# Side-chain requirements of a minibinder against carboxymuconolactone decarboxylase

The surface covered by the binder lay across helices of a bacterial carboxymuconolactone decarboxylase and extended onto neighbouring loops, including a stretch near the C-terminus. The binder was a helical miniprotein of 63 residues. All structures and binding effects described here were predicted rather than measured, and they may be mistaken.

Target sequence: MAETPDFGTFGRFQETPIGEMSPDMKDAYDFTMKLRGVVPGPHKIWLANPKLSKTIVPTGYYYQQESTLTKAEIEIVTNIINGQWRAAYGNYEHEQIGEKQGHLEPKSVEALIAGLPTTFADSREQSVYELALALASHRVVPTGLYKRCKDLLGDAGIVDVTVLMGWFTMVSLTLMAFDVPSNAVGLDQ

Starting binder sequence: MSELERLAREAYEAIVRGDPRAFGRVRRLRRVLAKYGTPEEKEVYYDVIVALIKLLFAVRAAR

Here is the predicted structure of the unmutated complex.
């Protein structure tokens, strides 16, 4: 393997130990712990901007607990986006979540990551897939696809897909900017 | 020959040979890259991986 540059505790990012946090950072950390029970993934990095971090945490909680999408549907979208951005940390994590918790077939997951055609037997999953792929590919959403998505997912489901795509784009860009490897753990705090 | 180069070549050979383990070899390459790859290696090898997956799907579809 080629030699890697020096990294902090989480890719290029150097996390701040709890005892060294500014009051604002500690407040955002506590808020995250209260809502999520952990400071997951890119939230370790987002704490560097505590005010922004606090606006982001509820969105992650929503997709964890309250989304209108099933786990399979969330992972279809997530693997498309993580594959598009080639985000090492997210690709590894959500490949496994998609298979183990979303029950997605491994070759379907690989197709999602690579941006290649695949199909899903479940009609909701197929509609989520087609919508996310069309948008990730910078294409228009044809009227027929839109109608099918509205019939199967409703407005709330379509919103959930589009916002989820934006969410994992934000996650991917953050993790890529700090070159976070797939096996990063960070500080256990 | 770097480990990434070796894994990529092994995956390619498995694909063109029709080896049933070809899929696993491409996944292994991606996982090794994601865990140990430098930014420069990622820039090169993500393109290689996409090409290998496209080839794998093309070979299997022709059957």
């Amino acid at each position: 393997m080629a030699e890697t540059p020096d990294f902090g505790t989480f890719g290029r990012f150097q996390e701040t130990p709890i005892g060294e946090m500014s009051p604002d950072m500690k407040d955002a950390y506590d808020f995250t712990m209260k809502l999520r029970g952990v400071v997951p993934g890119p939230h370790k990095i987002w704490l560097a901007n505590p005010k922004l971090s606090k606006t982001i945490v509820p969105t992650g909680y929503y997709y964890q607990q309250e989304s209108t999408l099933t786990k399979a549907e969330i992972e279809i979208v997530t693997n498309i986006i993580n594959g598009q951005w080639r985000a090492a940390y997210g690709n590894y994590e959500h490949e496994q979540i998609g298979e183990k918790q979303g029950h997605l077939e491994p070759k379907s997951v690989e197709a999602l990551i690579a941006g290649l055609p695949t199909t899903f037997a479940d009609s909701r999953e197929q509609s989520v897939y087609e919508l996310a792929l069309a948008l990730a590919s910078h294409r228009v959403v044809p009227t027929g696809l839109y109608k099918r998505c509205k019939d199967l997912l409703g407005d709330a489901g379509i919103v959930d897909v589009t916002v989820l795509m934006g969410w994992f784009t934000m996650v991917s860009l953050t993790l890529m900017a700090f070159d976070v490897p797939s096996n990063a753990v960070g500080l256990d705090q | 020959m770097s480990e990434l180069e070796r894994l990529a070549r092994e995956a390619y050979e498995a694909i063109v040979r029709g080896d049933p383990r070809a899929f696993g070899r491409v996944r292994r390459l991606r996982r090794v890259l994601a865990k140990y790859g430098t930014p420069e290696e990622k820039e090169v090898y993500y393109d290689v991986i996409v090409a290998l997956i496209k080839l794998l799907f093309a070979v299997r579809a022709a059957r």

Each variant carried a single edit to the binder and was compared with the baseline, meaning the best design up to that point. The first baseline was the starting design, which could not be placed on the target with confidence.

## 1. Ala34Glu

In short, Ala34Glu was predicted to bind far better than the starting design. With glutamate at this position in helix 2, the binder took up a defined pose. Glu34 rested against the target's Ala88 and Asn91, formed a hydrogen bond to Asn91, and engaged target Ser182 through hydrogen bonds involving the backbone.

Glutamate reaches farther than alanine and can accept a hydrogen bond from an asparagine amide, so it plausibly anchored the binder between a target helix and the C-terminal loop. The edit was carried forward.

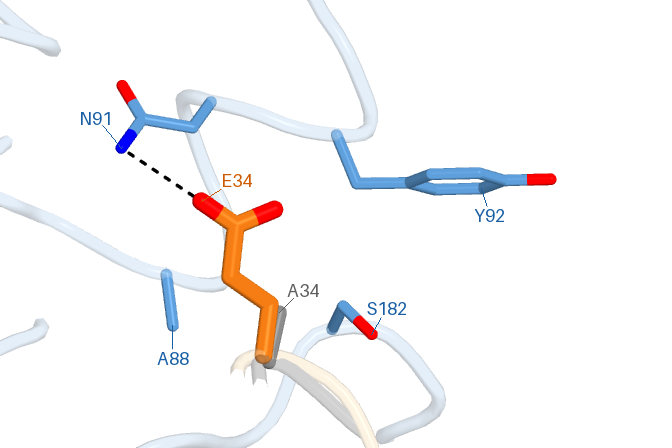
Ala34Glu beside target Ala88, Asn91, Tyr92 and Ser182, with the old side chain in gray, the new one in orange and target residues in blue. These views use one predicted model apiece and draw its polar contacts as dashes; the text counts only contacts that most of the models share.

## 2. Lys35Ala

Examined in silico, Lys35Ala looked like an improvement in binding. The contacts at this helix 2 position did not change: lysine and alanine both made a backbone hydrogen bond with target Ser182 and lay against Asn183 in the same loop. One turn away, the binder's Arg31 gained packing against target Tyr92.

The long, flexible lysine apparently offered the loop nothing that a methyl group could not, and alanine, which favors helices, may have let this segment settle more closely. Ala35 joined the baseline.

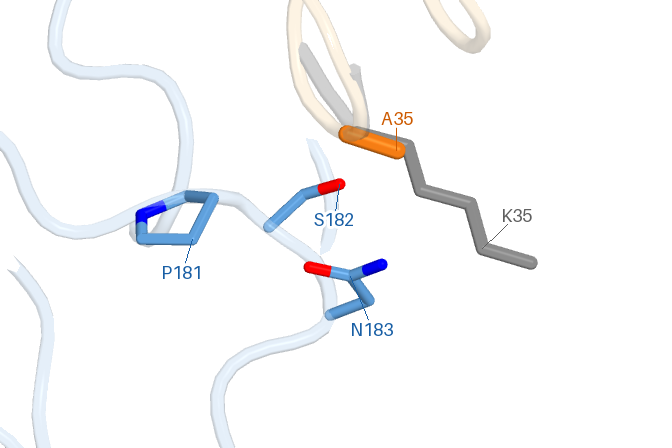
Lys35Ala next to target Pro181, Ser182 and Asn183.

## 3. Glu34Lys

The Glu34Lys variant showed a large loss of predicted affinity. Whereas Glu34 had engaged the target's Ala88, Asn91 and Ser182, the lysine variant had no reliable placement from which contacts could be read. Lysine is also long, but it reverses the charge and replaces a hydrogen-bond acceptor with a donor, which suggested that reach alone was insufficient here. Glu34 was retained.

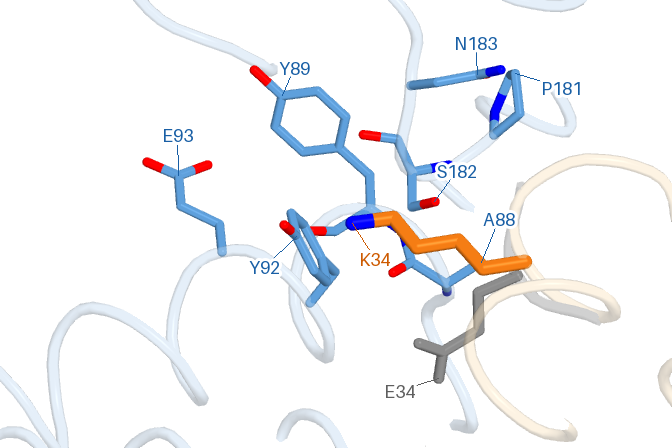
Glu34Lys laid onto the baseline pose, near target Ala88, Tyr92, Glu93 and Ser182.

## 4. Glu41Ile

According to the prediction, the Glu41Ile variant bound the target less well than the baseline. Neither side chain at this helix 3 position kept a consistent contact with the target, so the interface did not explain the result. A hydrophobic, β-branched residue may have suited the binder's own helix less well than glutamate. The edit was dropped.

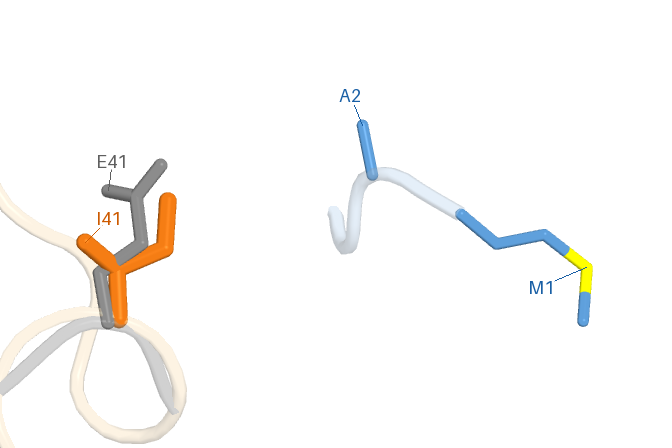
Glu41Ile, shown with target Met1 and Ala2.

## 5. Tyr46Trp

The computed consequence of Tyr46Trp was weaker binding. Tyr46, in helix 3, had leaned on target Arg86, and tryptophan kept that contact while also reaching the target's Gly83 and Ile113. The binder's Arg27 gained a hydrogen bond to the backbone of target Pro106.

Packing was lost elsewhere, however, between binder Arg31 and target Tyr92, binder Glu34 and target Asn91, and binder Val50 and target Ala114. The larger indole ring seemed to win local contacts by unsettling the fit of both helices. The baseline kept Tyr46.

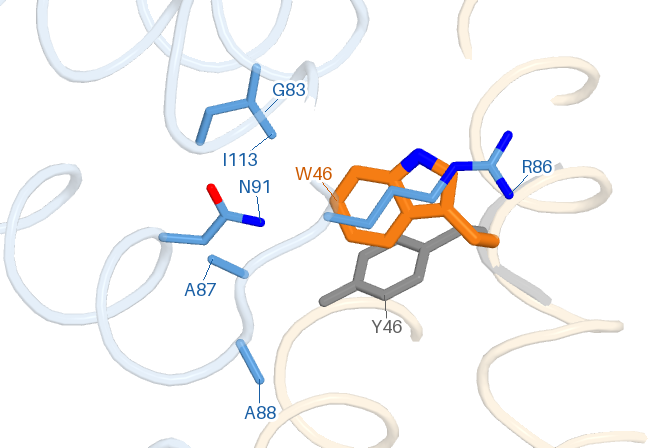
Tyr46Trp among target Gly83, Arg86, Asn91 and Ile113.

## 6. Ile53Leu

When evaluated, Ile53Leu helped predicted binding. In helix 3, isoleucine had touched the target's Glu110, Ala114 and Leu116, whereas leucine touched only Glu110. The gains appeared in helix 2 of the binder, where Arg27 formed a hydrogen bond to the backbone of target Pro106 and Arg30 packed against target Glu110.

Leucine branches farther from the backbone than isoleucine and is generally more comfortable in a helix. It may therefore have allowed the binder as a whole to seat better, even as its own footprint shrank. Leu53 was carried forward.

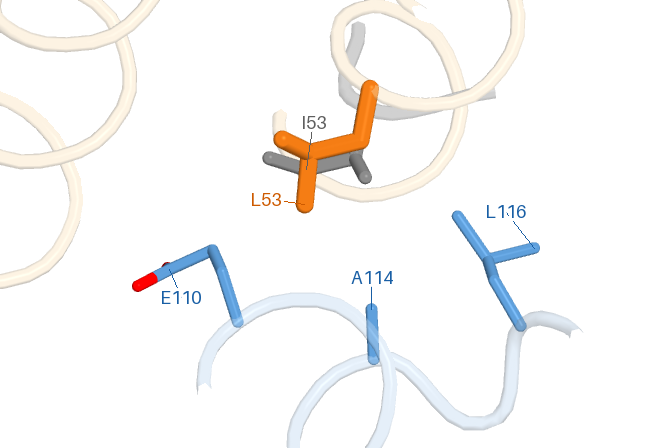
Ile53Leu with target Glu110, Ala114 and Leu116.

## 7. Arg60Glu

Put briefly, Arg60Glu was expected to improve binding. Near the end of helix 3, Arg60 had held its positive charge close to that of target Lys107. Glutamate formed a salt bridge with the same lysine. Exchanging a repulsion for an attraction was the simplest explanation for the gain, and Glu60 entered the baseline.

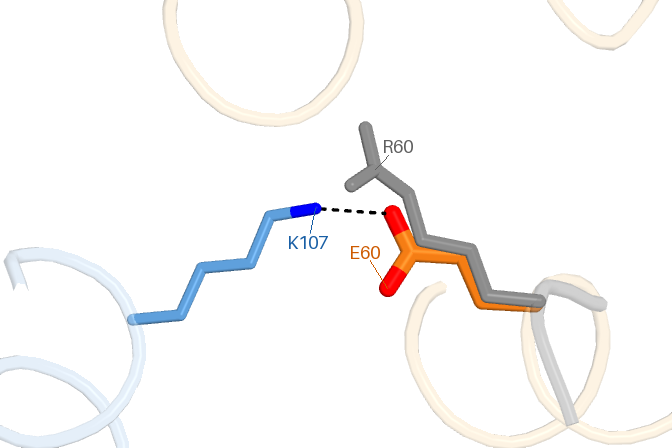
Arg60Glu opposite target Lys107.

## 8. Glu34Phe

Checked computationally, Glu34Phe appeared to make a far poorer binder. Phenylalanine preserved the packing against target Ala88 and Asn91 and the backbone hydrogen bonding with Ser182, and it also reached target Arg86, but the hydrogen bond to Asn91 disappeared. The binder's Arg27 lost its packing against target Glu95 and Pro106, along with its hydrogen bond to the Pro106 backbone.

New hydrogen bonds from binder Tyr46 to the backbone of target Gly83 and Ile113 evidently did not compensate. The ring seemed able to fill the site without supplying the polar interaction it needed, and the edit was not kept.

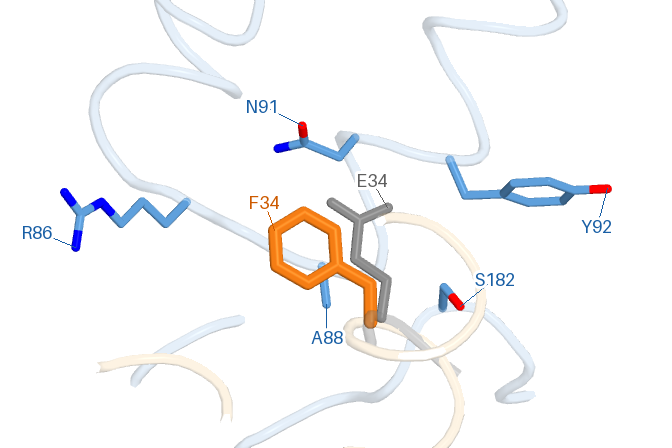
Glu34Phe beside target Arg86, Ala88, Asn91, Tyr92 and Ser182.

## 9. Glu34Tyr

For the Glu34Tyr variant, predicted affinity fell steeply. Tyrosine maintained the packing against target Ala88 and Asn91 and the backbone links to Ser182, yet its hydroxyl did not reproduce the hydrogen bond to Asn91. Binder Tyr46 gained a hydrogen bond to the backbone of target Arg86, while binder Arg27 and Ala35 no longer packed against target Glu95 and Asn183, respectively.

A polar group at the tip of a rigid ring was probably too differently placed to stand in for the carboxylate. The baseline was unchanged.

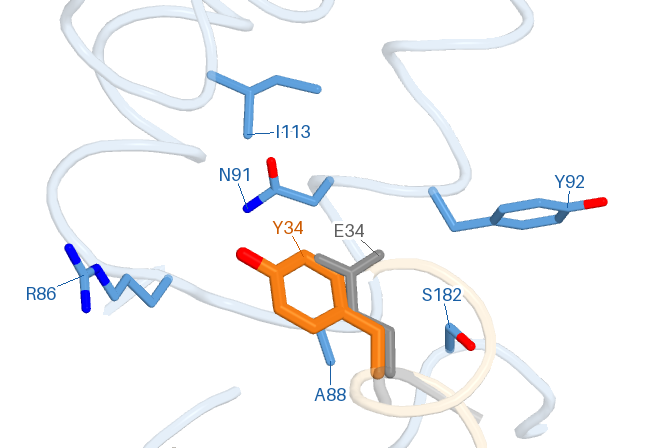
Glu34Tyr with target Arg86, Ala88, Asn91 and Ser182.

## 10. Phe23Tyr

The Phe23Tyr variant was predicted to bind far worse than the baseline. Phe23, in helix 2, had lain across the target's Pro106, Lys107 and Glu110. Tyrosine still met Lys107 and Glu110, but it exchanged the packing against Pro106 for a hydrogen bond to that residue's backbone. The binder's Arg27 also stopped packing against the proline.

A hydroxyl must shed water to enter an interface, and here it may also have disturbed a close nonpolar fit that was worth more than the new bond. Phe23 stayed.

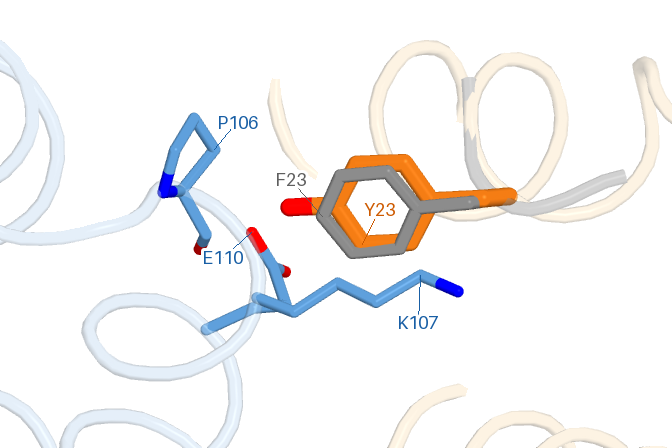
Phe23Tyr against target Pro106, Lys107 and Glu110.

## 11. Phe23Arg

The modelled effect of Phe23Arg was greatly weakened binding. Arginine packed against target Lys107 and Glu110 and formed a salt bridge with the latter, but it brought a positive charge close to Lys107 and gave up the contact with target Pro106. Meanwhile, the binder's Arg27 lost its own salt bridge to Glu110, as well as its packing and hydrogen bond at Pro106.

The new arginine may have competed with Arg27 for the same partner. Together with the tyrosine result, this pointed to a need for a nonpolar ring against the proline. The edit was discarded.

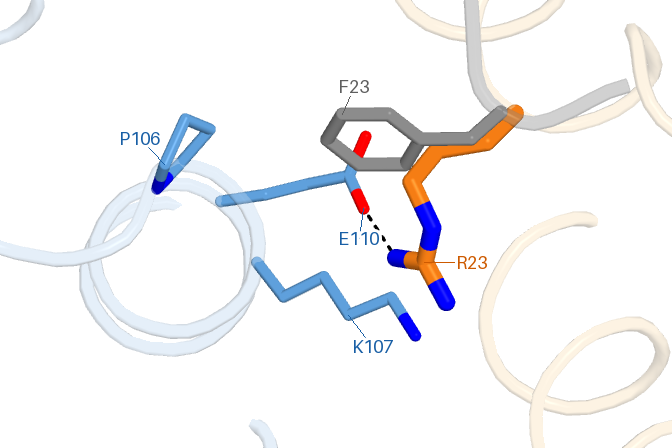
Phe23Arg alongside target Pro106, Lys107 and Glu110.

## 12. Arg21Asp

On evaluation, Arg21Asp neither helped nor hurt predicted binding appreciably. Although the position belonged to helix 2, neither residue made a lasting contact with the target, which probably explained why a charge reversal was tolerated. The baseline retained Arg21.

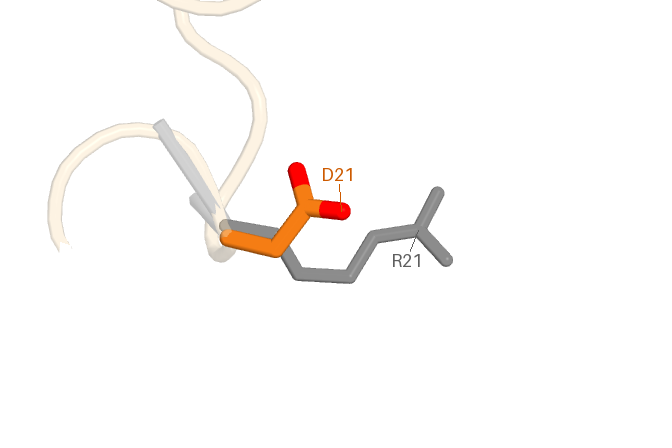
Arg21Asp, with no target residue near enough to be drawn.

## 13. Arg30Gly

The prediction for Arg30Gly was, in brief, far worse binding. From helix 2, Arg30 had formed salt bridges with target Glu95 and Glu110 and packed against Glu110 and Ile113. With glycine in its place, the binder could no longer be positioned with any certainty.

The edit removed a side chain that spanned the target's acidic patch, and it also introduced a residue that tends to loosen helices. Either effect could have contributed, and this variant did not separate them. Arg30 was kept.

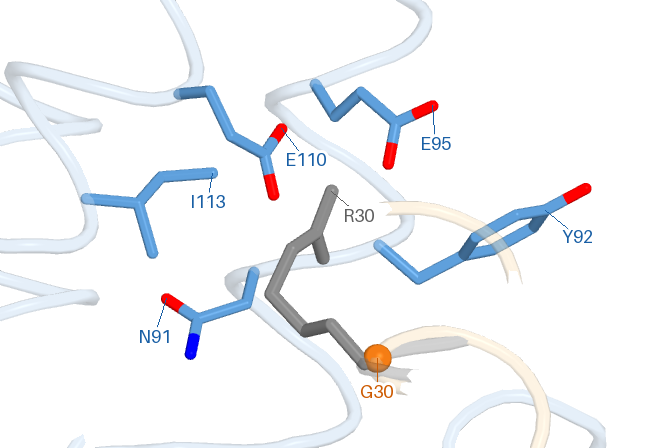
Arg30Gly laid onto the baseline pose, with target Asn91, Tyr92, Glu95, Glu110 and Ile113.

## 14. Glu34His

Assessed in silico, Glu34His looked like a major setback for binding. Histidine retained the packing against target Ala88 and Asn91 and the backbone hydrogen bonding with Ser182, but it made no hydrogen bond to Asn91. Binder Tyr46 gained a hydrogen bond to the backbone of target Arg86, and binder Arg27 lost its packing against target Glu95.

Even a smaller, polar ring thus shared the losses seen with phenylalanine and tyrosine. This supported the inference that the site depended on glutamate's flexible reach and its carboxylate, and Glu34 remained.

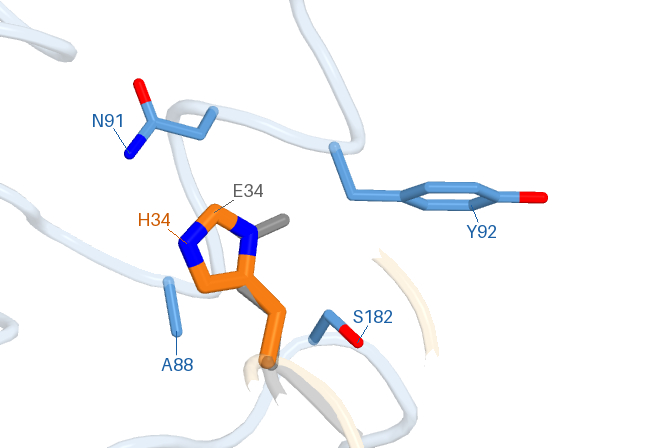
Glu34His near target Ala88, Asn91, Tyr92 and Ser182.

## 15. Val50Met

The Val50Met variant lost predicted affinity. In helix 3, valine had sat against target Ala114, whereas methionine only grazed the target's Ala114 and Leu116. The longer, more flexible side chain apparently fitted this spot less snugly than compact valine, and the edit was set aside.

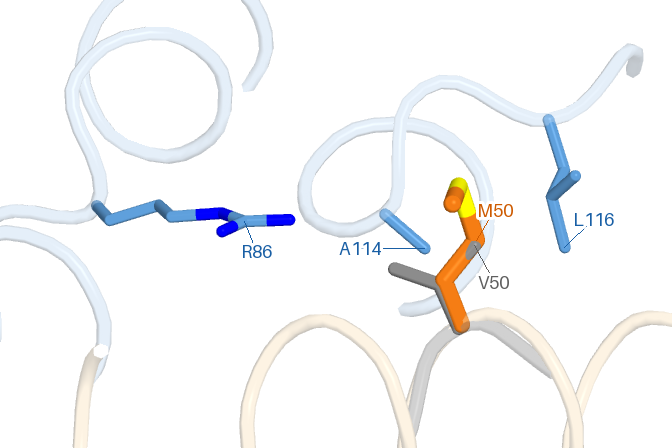
Val50Met with target Arg86, Ala114 and Leu116.

## 16. Ala35Ile

According to the prediction, the Ala35Ile variant bound more weakly than the baseline. Isoleucine still touched target Asn183, but the backbone hydrogen bond with target Ser182 was lost. Bulk close to the main chain may have held the target's loop away. Since alanine had also outperformed lysine, a small side chain seemed to suit this position, and Ala35 was retained.

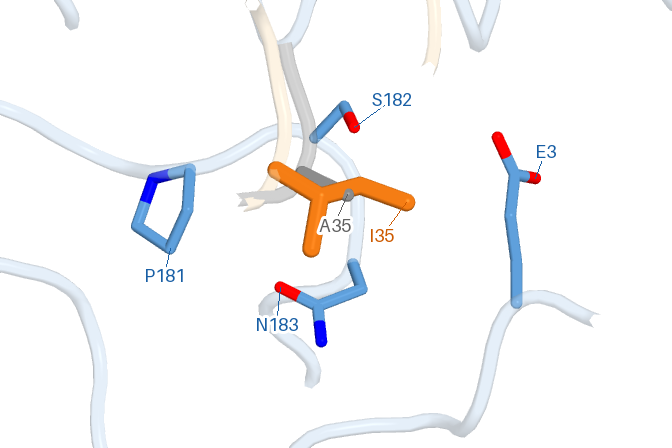
Ala35Ile beside target Glu3, Pro181, Ser182 and Asn183.

## The best design and the preferences of the target

The best design overall was variant 7, which combined Ala34Glu, Lys35Ala, Ile53Leu and Arg60Glu. It was predicted to bind far better than the starting design, and its interface was modelled with confidence.

Final binder sequence: MSELERLAREAYEAIVRGDPRAFGRVRRLRRVLEAYGTPEEKEVYYDVIVALLKLLFAVEAAR

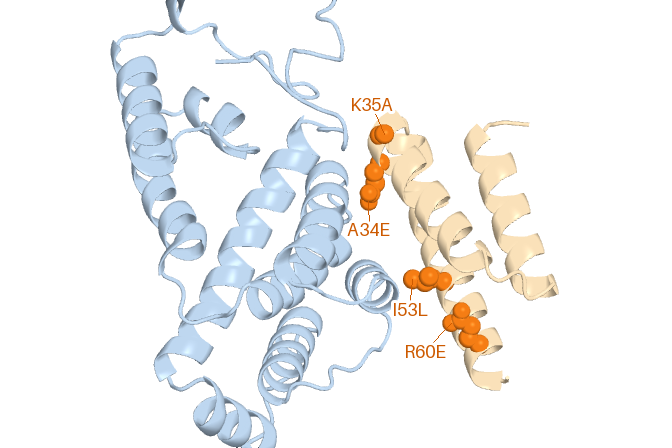
The final complex, with the target in pale blue, the binder in pale orange and the side chains that differ from the start as orange spheres.

The predictions favored an interface anchored by helix 2 of the binder. They called for glutamate at position 34, hydrogen-bonded to target Asn91, and a small residue at position 35 beside the target's Ser182 loop. At position 23 they preferred phenylalanine, with its nonpolar ring against target Pro106, and at position 30 an arginine bridging target Glu95 and Glu110. The binder's Arg27 and Arg31 added salt bridges to the same acidic patch, although neither was edited.

Along helix 3, the predictions favored moderate size and complementary charge: tyrosine at position 46 against target Arg86, valine at 50 against target Ala114, leucine at 53 against target Glu110, and glutamate at 60 facing target Lys107. Untested contacts completed this side of the interface. Binder Pro39 and Lys42 met target Asp179, binder Asp47 paired with target Arg86, and binder Lys54 and Phe57 packed around target Leu116.

The predictions weighed most heavily against alanine, lysine or a ring at binder position 34, tyrosine or arginine at 23, and glycine at 30. They also disfavored added bulk at 35, 46 and 50, isoleucine at 41, and a positive charge near target Lys107. A new contact at the edited residue was a poor guide on its own, because several variants gained one while losing established contacts nearby.